# Side-chain replacements in a minibinder against an HTH-like domain

The target was an HTH-like domain-containing protein from Pseudomonadota.

Target sequence: MNEEQAAQILRESYNEAAARREQALSIHLFGIRYAGELAALSIPEILAKAGIPASYGTEIRKGMKLAQHVVLRD

Starting binder sequence: SPKRRRIIVIVVGEAPLREALARQGAIAQARRRAAGINDPGDPPSEAESDAFFEGVILDLARRLPNVRIEEEDLQ

Predicted starting complex, target first:
């Protein structure tokens, strides 16, 4: 996974969540779900490519930290 | 940090995780309101983030039967 692919995934989940005002939730889930792959990527570049404010980088990193204790199974 | 410590590792589906995140988000907001902190878009303090994070883990551990304890090797 590269930054462009990650940005597309994030943008789609963020836009879907907007209808329920759950954008922060979608950001946390993204960080949890993709923590391993995100470790090698530029979070600022992902946000820029997704058209999401750079301040959400902190929320992605919180999700990545939570992934050390939570494994998401689908 | 200690060289080695026990951590909880929780395996969970998306729906229960979403519910825990939402519940703990609501608790965090109620706590800020009770403390007289206004509710702007400001990011939480480090202490508030730690409480939210721990709250999510405890919320899930309380509700899920398959909680695993692992030891973390710290570098």
């Amino acid at each position: 996974m590269n930054e462009e692919q990650a940005a597309q995934i994030l943008r789609e989940s963020y836009n879907e969540a907007a209808a329920r005002r759950e954008q922060a939730l979608s950001i946390h889930l993204f960080g949890i779900r993709y923590a391993g792959e995100l470790a090698a990527l530029s979070i600022p570049e992902i946000l820029a490519k997704a058209g999401i404010p750079a301040s959400y980088g902190t929320e992605i990193r919180k999700g990545m930290k939570l992934a050390q204790h939570v494994v998401l199974r689908d | 940090s200690p060289k080695r410590r026990r951590i909880i590792v929780i395996v969970v589906g998306e729906a229960p995780l979403r519910e825990a995140l939402a519940r703990q988000g609501a608790i965090a907001q109620a706590r800020r309101r009770a403390a007289g902190i206004n509710d702007p878009g400001d990011p939480p303090s480090e202490a508030e983030s730690d409480a939210f994070f721990e709250g999510v883990i405890l919320d899930l551990a309380r509700r899920l039967p398959n909680v695993r304890i692992e030891e973390e090797d710290l570098q």

All structures and outcomes described here were predicted by computation, and none was measured in an experiment.

## The second helix and the paired strand

The first variant, D42V/F53V, was predicted to bind far better than the starting binder and became the running best. On the binder's second helix, F53 had rested against target K65, L66 and H69; valine kept K65 and L66 but traded H69 for K62. Binder loop position 42 made no lasting contact either way. The smaller side chain may have seated the helix more comfortably, though neither replacement was tried alone.

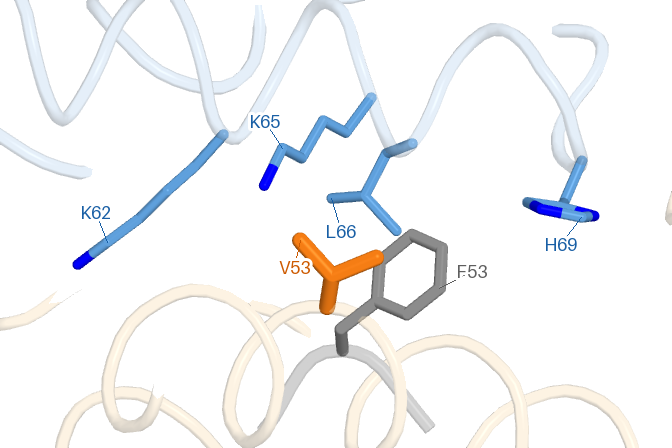
F53V beside target K62, K65, L66 and H69, with the old side chain gray, the new one orange and target residues blue. Here and below, any dashes link polar atoms that lie close in one sampled model; the text goes by what most predictions agree on, which may be fewer bonds.

Adding V9A/V12E/S49I improved predicted binding, and all three were carried forward. On the binder's first strand, E12 formed a salt bridge with target R73, while the backbone hydrogen bonds to target H69 and V71 moved from binder position 10 to 9, suggesting a shift in register. On the second helix, I49 reached target T58 and K65 as well as K62, which serine had already touched. Any of these changes could have helped.

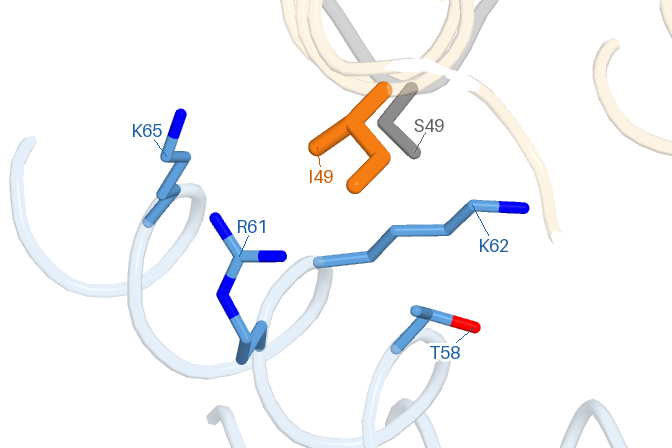
S49I among target T58, R61, K62 and K65.

A9V/G41A/P44Y left predicted binding about the same, so the running best stood. Binder V9 made the same backbone bonds to target H69 and V71 as alanine, as one would expect of a main-chain interaction. In the binder's loop, A41 stayed clear of the target, and Y44 added target K62 to proline's contact with T58, without evident benefit.

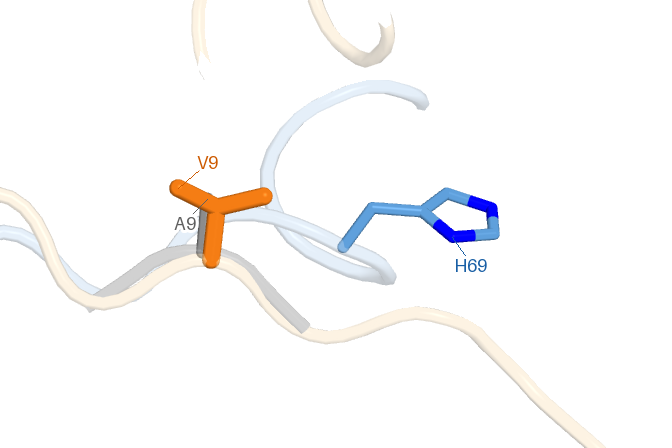
A9V next to target H69.

## The first helix and the surrounding interface

E14W/R18I/F52N was predicted to bind far worse than the running best. The binder's first helix gave up its salt bridges from E14 to target R33 and from R18 to target E22, although tryptophan and isoleucine still found nonpolar partners. On the second helix, F52 had lain against target H28 and K62, whereas asparagine only grazed K62. Lost charge pairing and lost aromatic surface were both plausible causes.

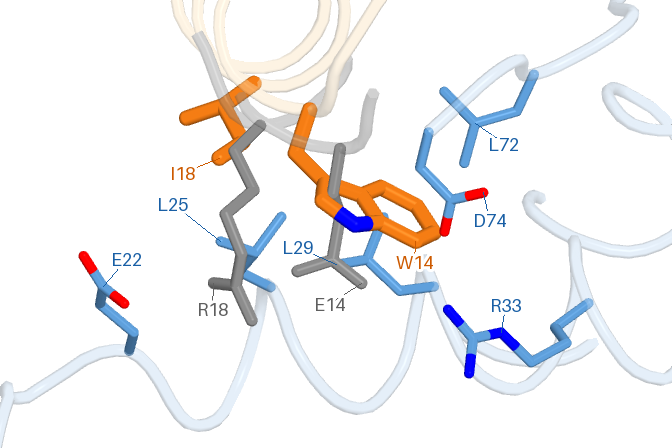
E14W and R18I with target E22, L25, L29, R33 and L72.

Predicted binding also fell steeply with I10E/G13W/L17W. Binder L17 had nestled among target L29, I32, V70 and L72, and tryptophan exchanged L29 for L66. Binder W13 gained side-chain contacts but lacked glycine's backbone bond to target R73, which position 10 still touched. Backbone bonds to target H69 and V71 were lost too, suggesting that the bulky rings had disturbed the strand pairing.

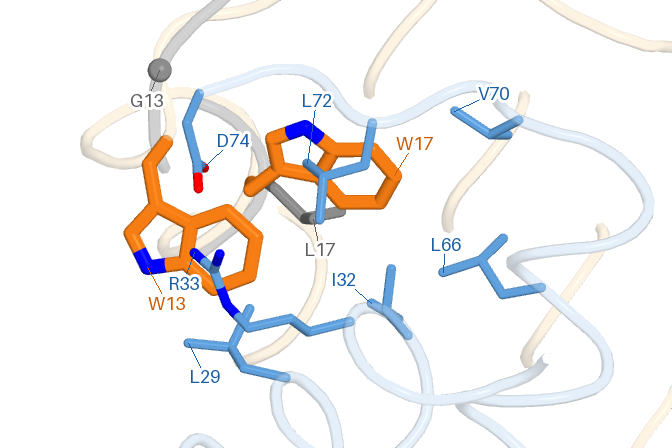
L17W and G13W amid target L29, I32, R33, L66, V70 and L72.

For E14F/V53E/I57S, the prediction was far worse binding. The binder could not be placed reliably, so only the old contacts offered clues. Binder E14 had paired with target R33, V53 had leaned on target K62, K65 and L66, and I57 had met target H69. Removing that acid while making the second helix's nonpolar face polar may have undermined both helices.

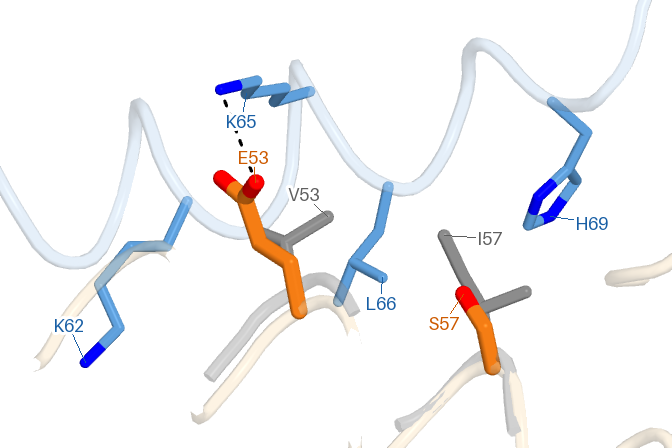
V53E and I57S with target K62, K65, L66 and H69.

A9G/I10F/G13S/L21E likewise gave much worse predicted binding and no trustworthy arrangement of the complex. Binder L21 had sat against target L25, H28 and L29, a largely hydrophobic patch where a carboxylate would be costly to bury. The other replacements altered the stretch running along target H69, V71 and R73, where a flexible glycine at position 9 may have loosened the strand.

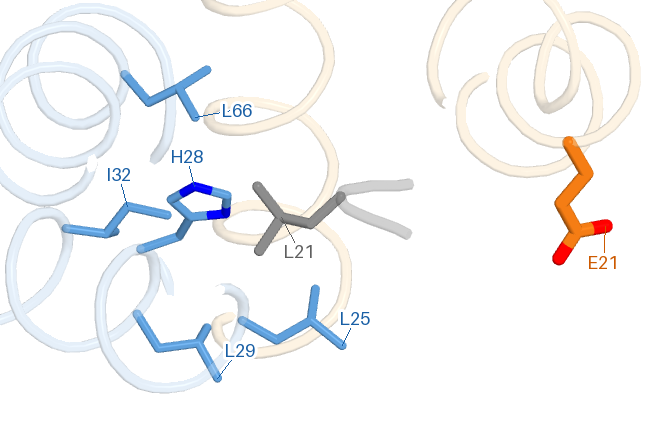
L21E, with the variant laid onto the earlier design's pose, near target L25, H28 and L29.

With I7L/V11L/D50W, the binder was expected to bind far worse. Both leucines preserved their backbone bonds, and L11 added a contact with target V70, but binder L17 lost that same partner and G13 lost its bond to target R73. On the second helix, tryptophan replaced the salt bridge between D50 and target K65 with simple contact. The cost may have come from that lost charge or from giving up strand-favoring, beta-branched residues.

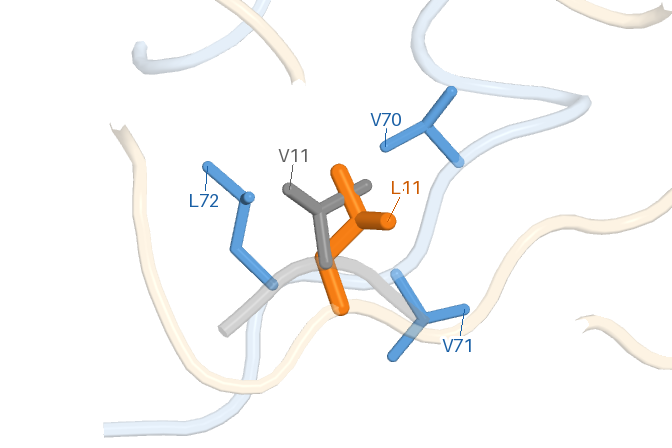
V11L alongside target V70, V71 and L72.

## The loop and the charged rim

A9V/E12D/P44E/V53I was predicted to bind better and took over as the running best. In the binder's loop, P44 had touched target T58; glutamate instead formed a salt bridge with target K62, despite the like charge of target E59 nearby. Binder D12 retained the bridge to target R73, V9 kept its backbone bonds, and I53 met the same residues as valine. The new charge pair was an attractive explanation, but it was not isolated.

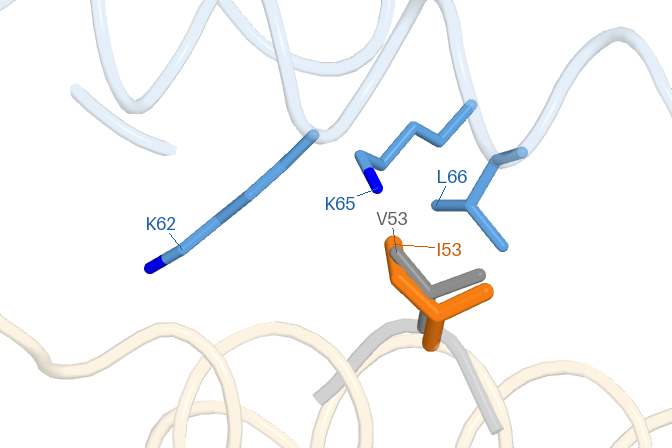
V53I against target K62, K65 and L66.

G25R/I53V made no appreciable difference to predicted binding and was not kept. Arginine on the binder's first helix reached target A24 and H28, where glycine had made no stable contact. Binder V53 held on to target K65 and L66 but let go of K62. Either these changes mattered little or they offset each other.

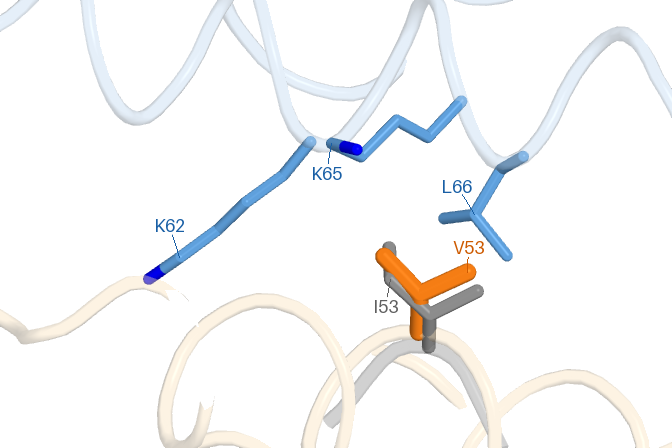
I53V facing target K62, K65 and L66.

Modelled binding was worse for I10V/E14K/I49Y/F52Y. Reversing the charge at binder position 14 removed the salt bridge to target R33, and nearby binder L17 lost touch with target L29, V70 and L72. Binder V10 no longer reached target V71, Y49 exchanged target T58 for K65, and Y52 kept phenylalanine's partners. Repulsion between the new lysine and target R33 may have nudged the first helix off its hydrophobic seat.

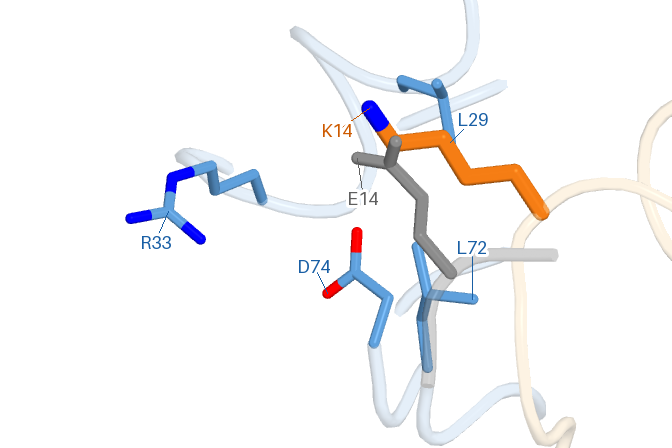
E14K near target L29, R33, L72 and D74.

V9E/E44Q/I49V brought a large drop in predicted binding. Binder E9 formed a salt bridge with target R73, while its former backbone bonds to target H69 and V71 passed to binder I8. Binder Q44 offered hydrogen bonds to target E59 and K62 in place of a salt bridge, and the shorter V49 lost target T58. The new acid may have drawn the strand into a less favorable register, with weaker contacts elsewhere adding to the cost.

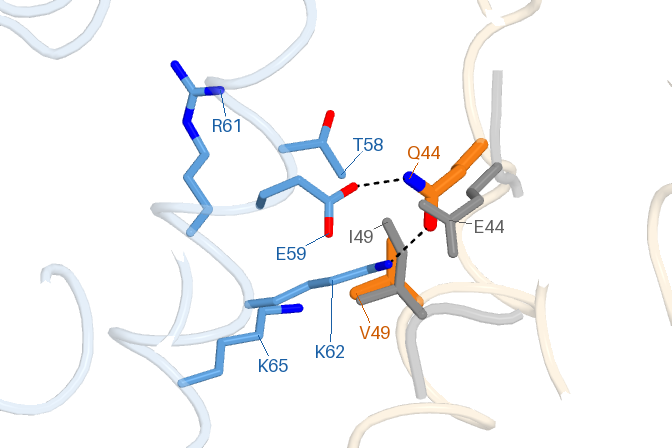
E44Q and I49V with target T58, E59, R61, K62 and K65.

## The strand's end and the patch around target L66

I8T/V11M/D12W/V56D was computed to bind far worse. Binder V56 had rested on target L66, whereas aspartate, a poor match for leucine, found no stable partner. Along the binder's strand, T8 moved from target H69 to V71, M11 added contacts with target V70 and L72, and W12 lay against target R73 without a salt bridge. The extra nonpolar contacts apparently could not make up for the losses.

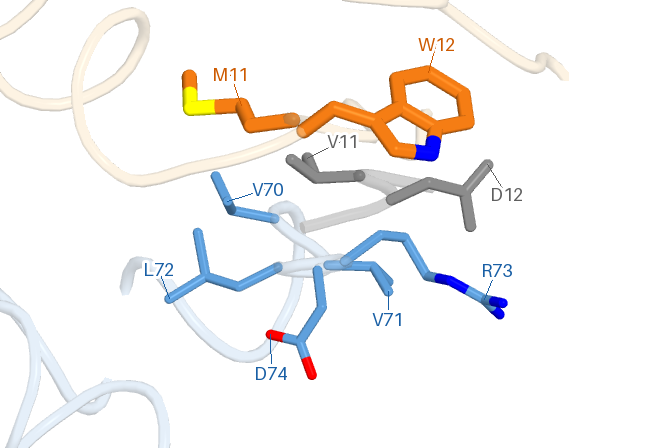
V11M and D12W along target V70, V71, L72 and R73.

G13W/E46D/V56D also came out far worse in predicted binding, and no dependable complex emerged. In the running best, binder G13 had bonded to the backbone of target R73, E46 had paired with target R61, and V56 had touched target L66. Both G13W and V56D had appeared in other poorly ranked variants, which made them suspects without separating their effects.

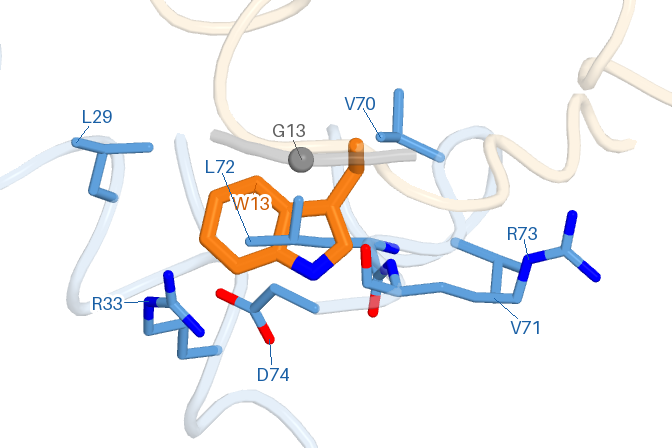
G13W, with the variant superimposed on the earlier design's pose, near target L29, R33, L72 and R73.

The model expected much worse binding from E46D/I57N/L60G, all on the binder's second helix. Aspartate kept the charge at position 46 but lost the bridge to target R61, perhaps for lack of reach. Binder N57 only brushed target H69, where isoleucine had sat firmly, and G60 lost leucine's contact with target V70. Glycine may also have destabilized the helix itself.

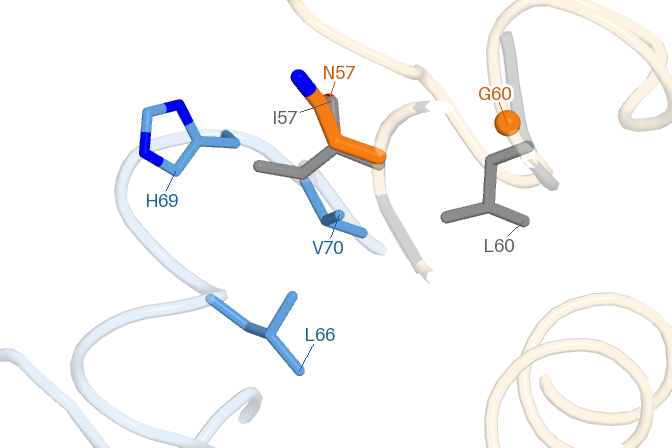
I57N and L60G opposite target L66, H69 and V70.

## The edges of the interface

Q24G/G41A/E44Y was predicted to bind worse. Binder positions 24 and 41 had no persistent target contact before or after, while Y44 lost glutamate's salt bridge to target K62 and found nothing in its place. That supported a role for the loop's acid, although glycine at position 24 could also have weakened the first helix.

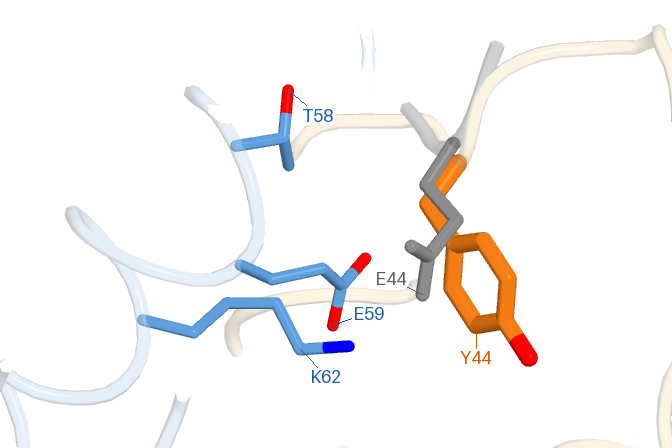
E44Y near target T58, E59 and K62.

Predicted binding was essentially unchanged by Q29E/I53V/L74A, and the running best stayed in place. Binder positions 29 and 74 lay outside the interface. V53 touched target K62, K65 and L66 just as isoleucine had, suggesting that either beta-branched residue could fill this site.

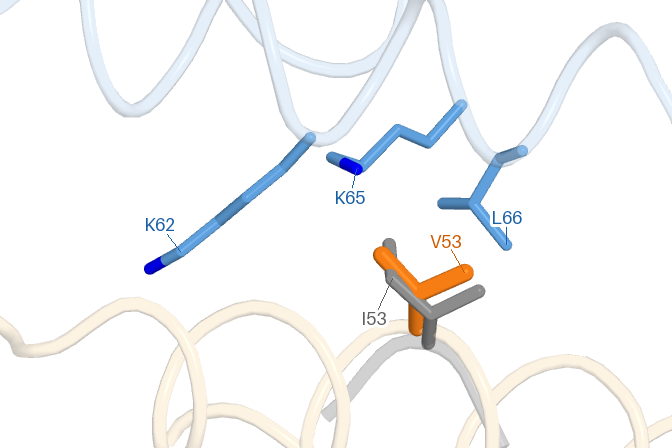
I53V beside target K62, K65 and L66.

G13D/V42E/I53V came out about level in predicted binding and was not adopted. Binder D13 lost glycine's backbone bond to target R73 and only skimmed target L72, so that bond seemed dispensable here. Binder position 42 remained out of contact, and V53 kept target K65 and L66. Tolerance of an acid at position 42 hinted that F53V had mattered more than D42V in the first variant.

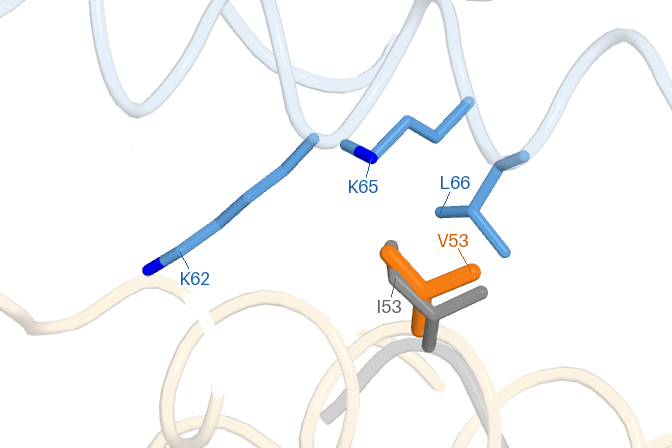
I53V with neighboring target residues K62, K65 and L66.

D12W/E14W was predicted to bind far worse. The binder's tryptophans still touched the target, W12 at R73 and W14 at L29 and L72, but the salt bridges to target R73 and R33 were gone. Binder L17 also lost target L72, and binder R18 lost target L29. Aromatic bulk seemed a poor substitute for acids opposite these target arginines, and it may have crowded the first helix.

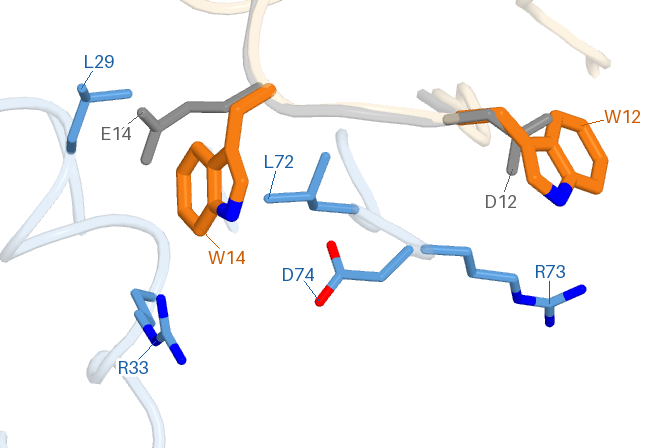
E14W and D12W among target L29, R33, L72, R73 and D74.

## What this target wants from a binder

The best design overall was the one reached with A9V/E12D/P44E/V53I. It differed from the start by V12D/D42V/P44E/S49I/F53I and was predicted to bind far better, with a confidently modelled interface.

Final binder sequence: SPKRRRIIVIVDGEAPLREALARQGAIAQARRRAAGINDPGVPESEAEIDAFIEGVILDLARRLPNVRIEEEDLQ

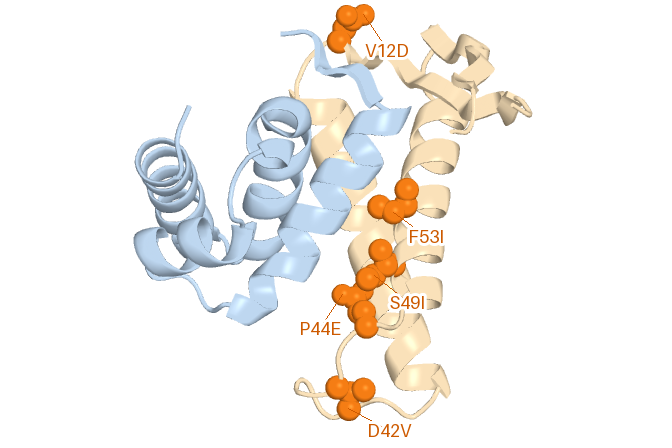
The whole final complex, with the target pale blue, the binder pale orange and side chains that differ from the start as orange spheres.

The predictions favored a binder strand whose backbone at positions 7, 9 and 11 bonded to target H69, V71 and R73. The best design used beta-branched residues there, although alanine also served at position 9.

They also favored hydrophobic faces on both binder helices. L17 and L21 covered the patch around target L29, while I49, F52, V56, I57 and L60 followed the target surface from T58 to V70. At binder position 53, valine and isoleucine appeared interchangeable and probably preferable to phenylalanine.

Around that core, the preferred pattern was binder acids facing target bases: D12 or E12 with R73, E14 with R33, E44 with K62, E46 with R61, and D50 with K65. Binder R18 supplied the opposite pairing with target E22.

The predictions argued against giving up those charge pairs, particularly at binder position 14, where every variant with a replacement fared worse. They also disfavored tryptophan at positions 12 to 14 or 17, an acid at 9, 21 or 56, and small polar residues or glycine at 52, 57 or 60. Because replacements always came in groups, these broad patterns were better supported than the verdict on any single side chain.